# Fitting a nanobody to a nuclear transport factor 2 family protein

The chemical problem at this site was to cover nonpolar side chains and an exposed strand backbone while accommodating nearby charges of both signs. The target was a nuclear transport factor 2 family protein from Alphaproteobacteria, possibly a single domain of it. All structures and outcomes here came from prediction rather than measurement, and real binding may differ.

Target: MSNFEDLKAISAVAKLYFDGTHYSDGDKMERAFAEGCQIIGKTMREERDDWIASIRKRPSPDSKGAAYDYEIQAITIDNGVATAKLLTPINGMVFTDIMTLLKGEDGVWRVFAKVFYRQK

Starting nanobody: QVQLVESGGGLVQPGGSLRLSCAASRSFDDFLYMGWYRQAPGKERESVASHFIGGYIYYADSVKGRFTISRDNAKNTVYLQMNSLKPEDTAVYYCTTEDDETGRQSWGQGTQVTVSS

Predicted starting complex, target first:
């Protein structure tokens, strides 16, 4: 019954991330990603604050005319824990993001880790 | 304010099919999701199927495998293909959206689906 409400909330977190990356909006990124969140790829590891700072400084994908083509491919929810699999085409590359989310004591869902892989 | 225009409802026999359409006056990129609720007489309105931003699709358990939601971004239109219809599917079907910033829901006027022999 509340599964649909949690799906809405997690999709809203994903949208904050899509908007944050597409428009280089660090404030939306801070709303989506919990403090201390780890951003992990095969050759890169950053903490949330450093990663968001780099996003704030880059020319936004929108300013370069990029299409808004981000996808939510899967969501799995178990009580206050969730995963989301995303596809993010950014700057001519395509990434798979696997995010882990928790519903905090304040009732707000946030990302606590993002592990990603570059498909091309 | 978004306007939602539904069509495709009607009377159909059990086992039949219908296709509902809902056209929005604005782009899907402005919405967290666009989808369908239904309300049978004397019952609460319930979510049926939704197409979320980013392509994630939700179905209520009662319609899984029988209903398919899809969208045409160029036309700002979402479709609900309803197959293997049952008398229990009889309801007014409402198209709805939710603004991602305010959480405000907008609703169409509803379209009647009646499944009866």
């Amino acid at each position: 019954m509340s599964n649909f409400e949690d799906l809405k909330a997690i999709s809203a977190v994903a949208k904050l991330y899509f908007d944050g990356t597409h428009y280089s909006d660090g404030d939306k990124m801070e709303r989506a990603f919990a403090e201390g969140c780890q951003i992990i790829g095969k050759t890169m590891r950053e903490e949330r604050d450093d990663w968001i700072a780099s996003i704030r400084k880059r020319p936004s994908p929108d300013s370069k005319g990029a299409a808004y083509d981000y996808e939510i491919q899967a969501i799995t929810i178990d009580n206050g824990v969730a995963t989301a699999k995303l596809l993010t085409p950014i700057n001519g590359m395509v990434f798979t993001d696997i995010m882990t989310l928790l519903k905090g004591e304040d009732g707000v869902w946030r990302v606590f880790a993002k592990v990603f892989y570059r498909q091309k | 304010q978004v306007q939602l225009v539904e069509s495709g409802g009607g009377l159909v026999q059990p086992g039949g099919s219908l296709r509902l359409s809902c056209a929005a006056s604005r782009s899907f990129d402005d919405f967290l999701y666009m989808g369908w609720y239904r309300q049978a007489p004397g019952k609460e309105r319930e979510s049926v199927a939704s197409h979320f931003i980013g392509g994630y699709i939700y179905y209520a358990d009662s319609v899984k495998g029988r209903f398919t939601i899809s969208r045409d971004n160029a036309k700002n239109t979402v479709y609900l293909q309803m197959n293997s219809l049952k008398p229990e599917d009889t309801a007014v079907y409402y198209c709805t959206t939710e603004d991602d910033e305010t959480g405000r829901q907008s609703w169409g006027q509803g379209t009647q689906v009646t499944v009866s022999s």

Numbering runs sequentially along each chain, without an antibody scheme. In the starting model, the nanobody's CDR1, CDR2 and framework surrounded the target's helical Phe4. CDR2 also reached the strand from Ile72 to Ile75, while CDR3 faced the target's lysines. Every substitution was made in the nanobody, and each mutant was compared with the reference, meaning the best design up to that point.

## The charged helical face

The first mutant combined Tyr33→Arg in CDR1 with Asp100→Thr in CDR3, and computed binding went down. Arg33 still touched the target's Phe4 and Lys8, but put a positive charge beside that lysine, which also lost contact with the binder's Leu32. Thr100 stayed against the target's Lys15, without the aspartate's salt bridge to it or the like-charge encounter with Asp19. Repulsion at Lys8 was a plausible cause, though the pairing left that open.

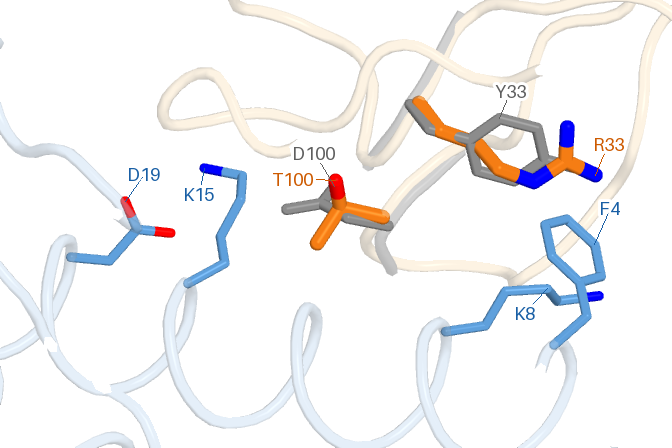
Tyr33→Arg and Asp100→Thr beside target Phe4, Lys8, Lys15 and Asp19, with old side chains gray, new ones orange and target residues blue. In every panel, a dashed line is a polar contact in that particular model; the text follows the consensus of the predictions, so the two can differ.

Asp100→Ala alone was computed to be favorable, and this mutant became the reference. Alanine kept the contact with the target's Lys15, gave up the salt bridge and removed the negative charge near the target's Asp19. An exposed salt bridge often earns little in water, so relieving the neighboring repulsion may have been worth more.

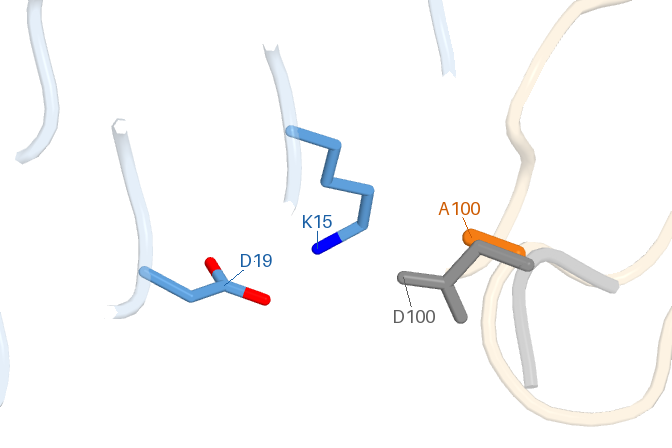
Asp100→Ala with target Lys15 and Asp19.

## CDR2 between helix and strand

With Gly54→His in CDR2 and Glu101→Tyr in CDR3, computed binding fell. His54 kept glycine's backbone hydrogen bond to the target's Ile72, added one to the backbone of Tyr70, and touched Phe18, Tyr68, Glu71 and Ile72. Tyr101 lay against the target's Lys15, losing both the salt bridge to Lys28 and the like-charge approach to Asp19. Meanwhile, the binder's Ile53 left the target's Lys15 and Phe18, so the new contacts may have come at the expense of existing ones.

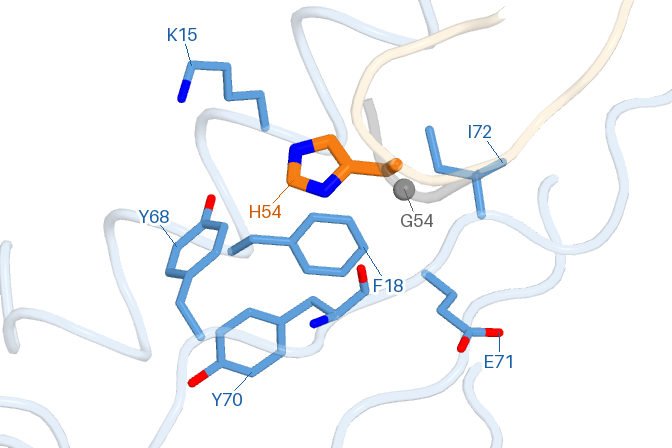
Gly54→His among target Lys15, Phe18, Tyr68, Tyr70, Glu71 and Ile72.

The CDR2 pair Ser50→Tyr and Tyr56→Phe was computed to be unfavorable. Phe56 retained tyrosine's contacts with the target's Leu7, Ile72, Ala74 and Ile75. Tyr50 touched the target's Phe4 as serine had, but framework residues Tyr37 and Ser47 no longer did, suggesting that the larger ring crowded its neighbors away.

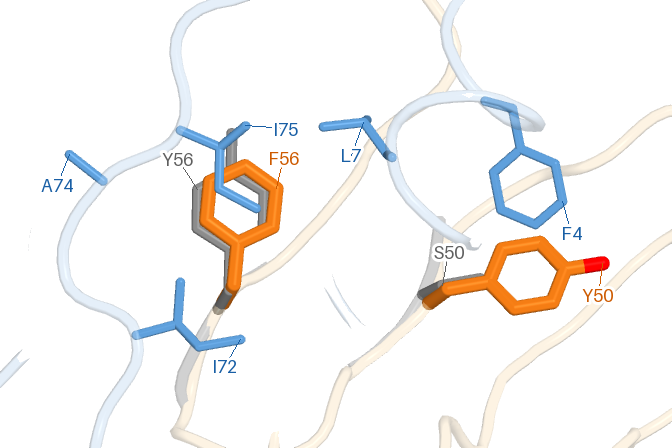
Ser50→Tyr and Tyr56→Phe with target Phe4, Leu7, Ile72, Ala74 and Ile75.

Phe52→Tyr together with Gly54→Ala, both in CDR2, sent computed binding sharply down. Phe52 had covered the target's Phe4, Leu7, Lys8 and Ser11, and Gly54 had hydrogen-bonded to the backbone of its Ile72. The model could not place this mutant reliably, so there were no new contacts to show whether the added hydroxyl, the added methyl or both were responsible.

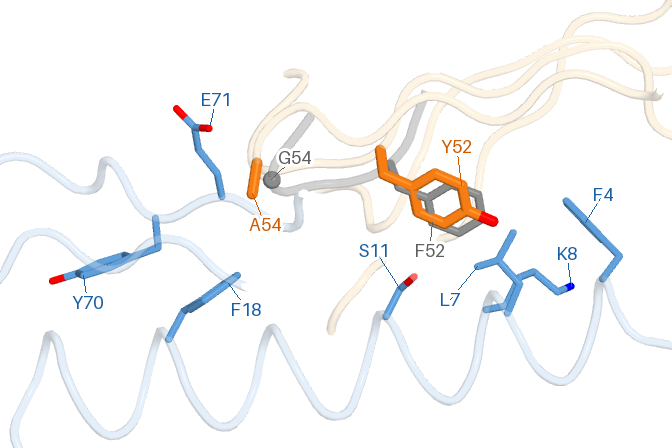
Phe52→Tyr and Gly54→Ala near target Phe4, Leu7, Lys8, Ser11, Phe18 and Glu71.

For Gly55→Asn in CDR2, computed binding went up, and the substitution was carried forward. Glycine had only grazed the target's Ile72, and asparagine made similarly faint contact with Glu71 and Ile72, which did not explain the gain. Asparagine tolerates backbone angles otherwise typical of glycine, so it may have supported the turn.

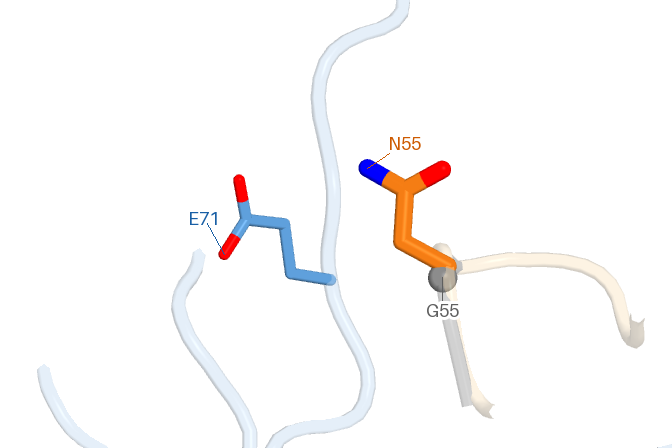
Gly55→Asn next to target Glu71.

At the same position, Asn55→Ile was computed to be strongly unfavorable. Ile55 touched the target's Gln73 and formed a backbone hydrogen bond with Ile72, as did the binder's Ile53 and Tyr56, while Gly54 lost its own. The binder's Asp29 gained a backbone hydrogen bond to the target's Lys15, and Phe52 lost contact with Lys8. The branched side chain seemed to have forced the loop into a poorer arrangement despite the added bonds.

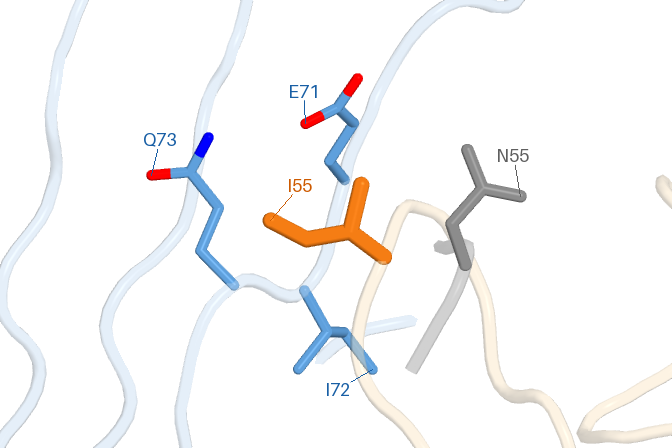
Asn55→Ile with target Glu71, Ile72 and Gln73.

## CDR3 beside the target's Lys8

Arg104→Glu and Gln105→Glu were computed to be favorable as a pair, and both joined the reference. Gln105 had merely brushed the target's Lys8, whereas Glu105 formed a salt bridge with it, alongside the one from the binder's Glu98. Position 104 had no persistent target contact before or after. Either the bridge or the more negative loop could have suited this lysine-rich face, and their shares were not separated.

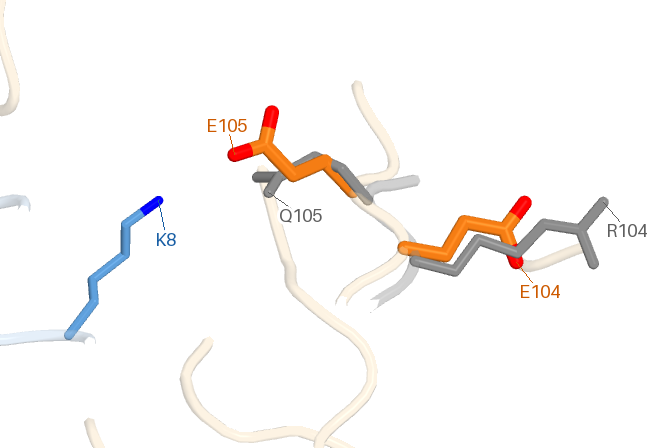
Arg104→Glu and Gln105→Glu with target Lys8.

## The CDR2 aromatics and turn

Computed binding dropped steeply with Gly54→Leu and Tyr56→Arg, and no dependable binding arrangement emerged. The pair put bulk where glycine had met the backbone of the target's Ile72, and a charge where tyrosine had covered Leu7, Ile72, Ala74 and Ile75. Either could have been disruptive.

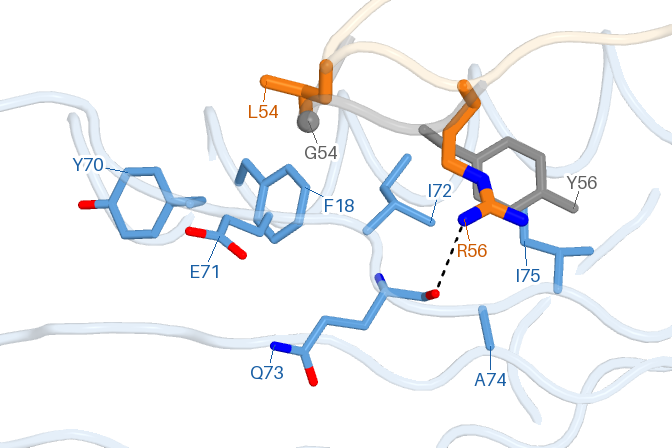
Gly54→Leu and Tyr56→Arg near target Phe18 and the stretch from Tyr70 to Ile75.

On its own, Phe52→Tyr was computed to be very unfavorable. The ring still met the target's Leu7, Lys8 and Ser11 but lost Phe4, as did the binder's Ser50. There was apparently little room for a hydroxyl here, which could also have been enough to explain the earlier result with Ala54.

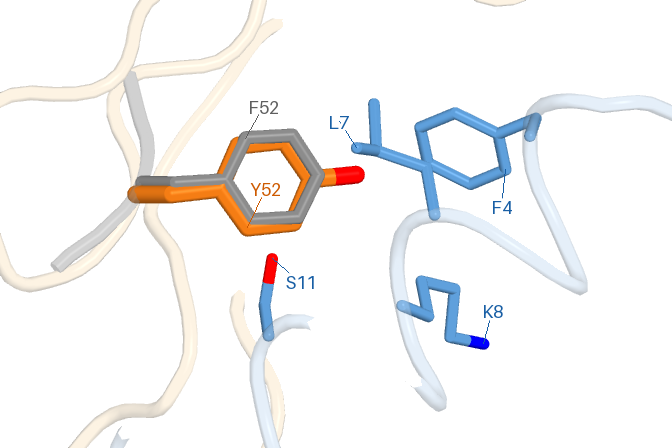
Phe52→Tyr against target Phe4, Leu7, Lys8 and Ser11.

The mutant carrying Gly54→Pro and Glu105→Tyr showed a large fall in computed binding. Proline, which has no backbone NH, touched the target's Phe18 and lost the hydrogen bond to Ile72. The binder's Asn55 now bonded to that backbone and touched Glu71, while Ile53 left the target's Lys15, Phe18 and Ile72. Tyr105 offered the target's Lys8 a hydrogen bond in place of a salt bridge, so both substitutions had plausible costs.

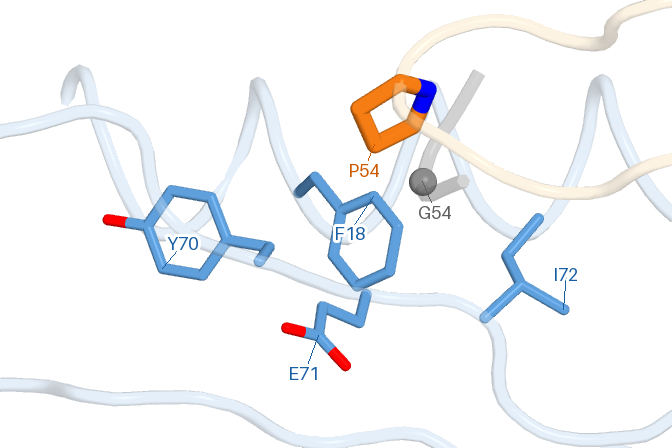
Gly54→Pro with target Phe18, Tyr70, Glu71 and Ile72.

Tyr56→Gln brought computed binding down a long way. Glutamine still reached the target's Leu7 and Ile72 but not Ala74 or Ile75, and the salt bridge from the binder's Glu105 to Lys8 disappeared. A flexible amide was probably a poor cover for this nonpolar patch.

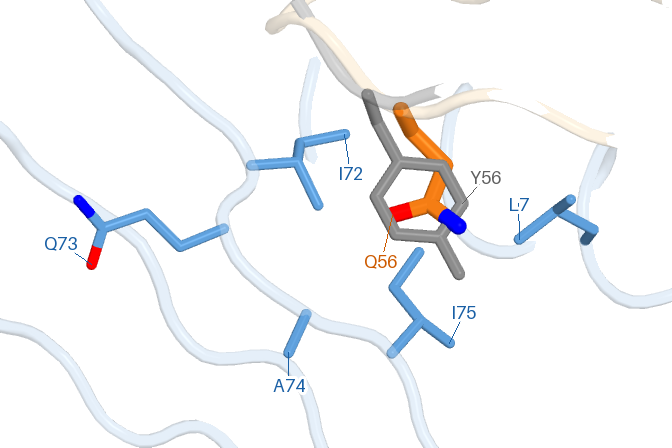
Tyr56→Gln with target Leu7 and Ile72 through Ile75.

## The CDR3 tip

After Glu101→Thr, computed binding was essentially unchanged, and the reference kept its glutamate. Glu101 had formed a salt bridge with the target's Lys28 while sitting near Asp19, whereas threonine made no lasting contact. The lost attraction and lost repulsion may have roughly canceled.

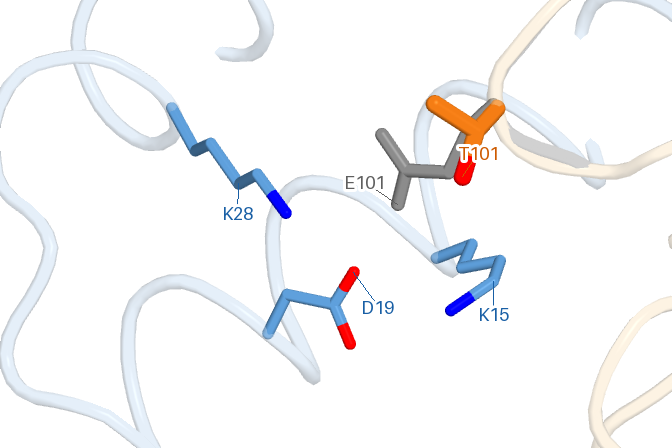
Glu101→Thr with target Lys15, Asp19 and Lys28.

## CDR2 across the nonpolar surface

Ser50→Met with Asn55→Leu was computed to be unfavorable. Met50 touched the target's Phe4, as serine already had. Leu55 replaced asparagine's faint contacts by resting against the target's Glu71, an unpromising partner for a hydrocarbon. Crowding at position 50 or a less suitable turn residue could have contributed, but the contacts did not settle it.

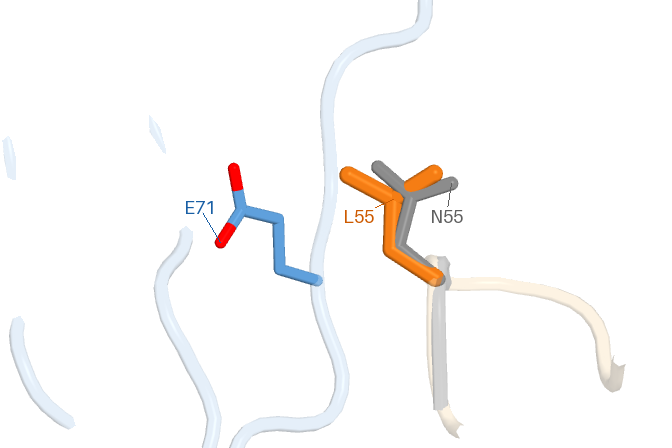
Asn55→Leu beside target Glu71.

Tyr56→Phe by itself left computed binding about level and was not adopted. The ring kept its contacts with the target's Leu7, Ile72, Ala74 and Ile75, so the hydroxyl appeared dispensable. This pointed to Ser50→Tyr as the likelier problem in the earlier pair, although the reference had changed since.

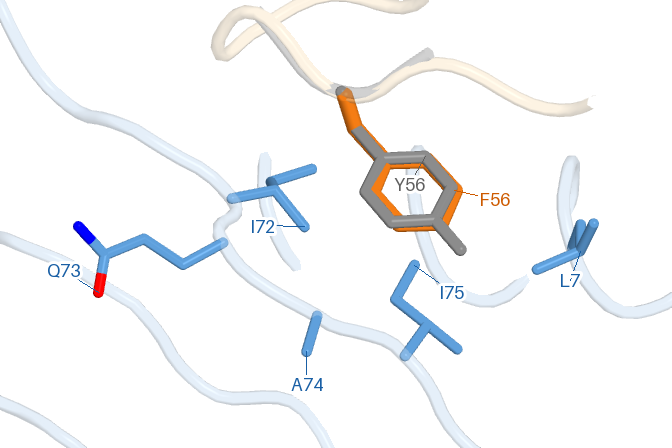
Tyr56→Phe with target Leu7 and Ile72 through Ile75.

Computed binding went far down for Tyr56→Ser. Serine made only marginal contact with the target's Ile72 and Ile75 and lost Leu7 and Ala74. As with glutamine, the binder's Glu105 also lost its bridge to the target's Lys8, suggesting that the ring helped seat the wider interface.

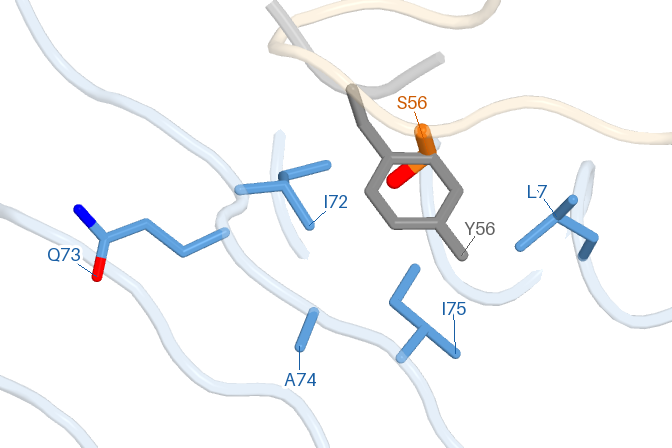
Tyr56→Ser with target Leu7 and Ile72 through Ile75.

Together, Tyr33→Val and Phe52→Gln were computed to be highly unfavorable. Val33 kept the target's Lys8 but lost Phe4. Gln52 exchanged the ring's broad contact for a hydrogen bond to the target's Ser11, which the binder's Ile53 now touched too. These gains presumably could not replace the aromatic cover around Phe4.

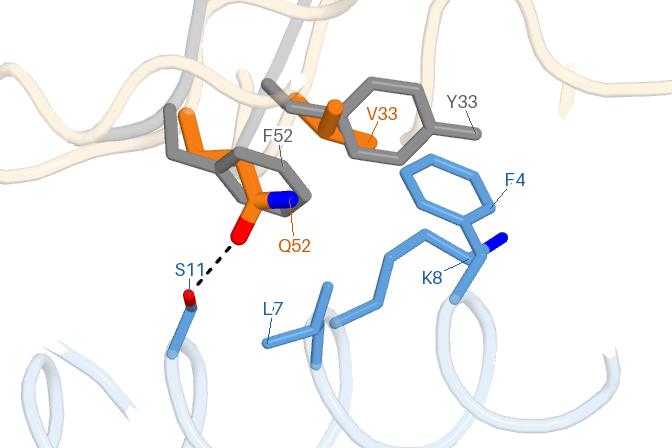
Tyr33→Val and Phe52→Gln with target Phe4, Leu7, Lys8 and Ser11.

Tyr56→Pro caused a severe drop in computed binding. The model found no trustworthy placement, leaving no contacts to compare. Proline removed the aromatic ring from the target's Leu7 and strand patch, and may also have distorted the CDR2 backbone.

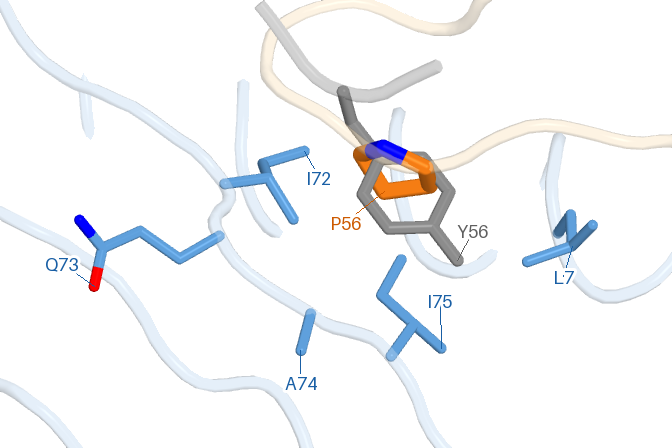
Tyr56→Pro near target Leu7 and Ile72 through Ile75.

## The whole interface

The best design carried Gly55→Asn, Asp100→Ala, Arg104→Glu and Gln105→Glu. Its computed binding was far above that of the starting nanobody, and its interface was predicted with confidence.

Final nanobody: QVQLVESGGGLVQPGGSLRLSCAASRSFDDFLYMGWYRQAPGKERESVASHFIGNYIYYADSVKGRFTISRDNAKNTVYLQMNSLKPEDTAVYYCTTEDAETGEESWGQGTQVTVSS

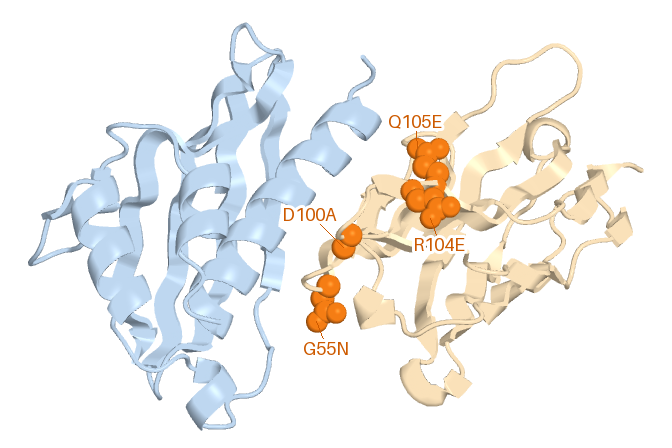
The final complex, with the target pale blue, the binder pale orange and side chains that differ from the start as orange spheres.

The predictions favored aromatic cover for the target's nonpolar surface. Binder position 52 did best as phenylalanine, against Phe4, Leu7, Lys8 and Ser11, and even tyrosine was poorly tolerated. Position 56 needed a ring, either tyrosine or phenylalanine, over Leu7, Ile72, Ala74 and Ile75; glutamine, serine and proline were costly. The binder's Tyr33, Tyr37, Ser47, Ser50 and Tyr58 completed the enclosure of Phe4, and enlarging position 50 was unfavorable in both pairs tried.

At the strand edge, the models favored Gly54 bonding to the backbone of the target's Ile72, although its replacements were only tested in pairs. Asparagine was preferred to glycine or an aliphatic residue at position 55. Mutants that pulled the binder's Ile53 away from the target's Lys15 and Phe18 did poorly.

For charge, the predictions favored acidic partners for the target's Lys8, supplied by Glu98 and Glu105, and alanine at position 100, where the target's Asp19 lay beside Lys15. Position 101 tolerated losing its charge. They argued against an acid at position 100, more tentatively against a positive charge beside Lys8, and against gaining new contacts by displacing existing ones.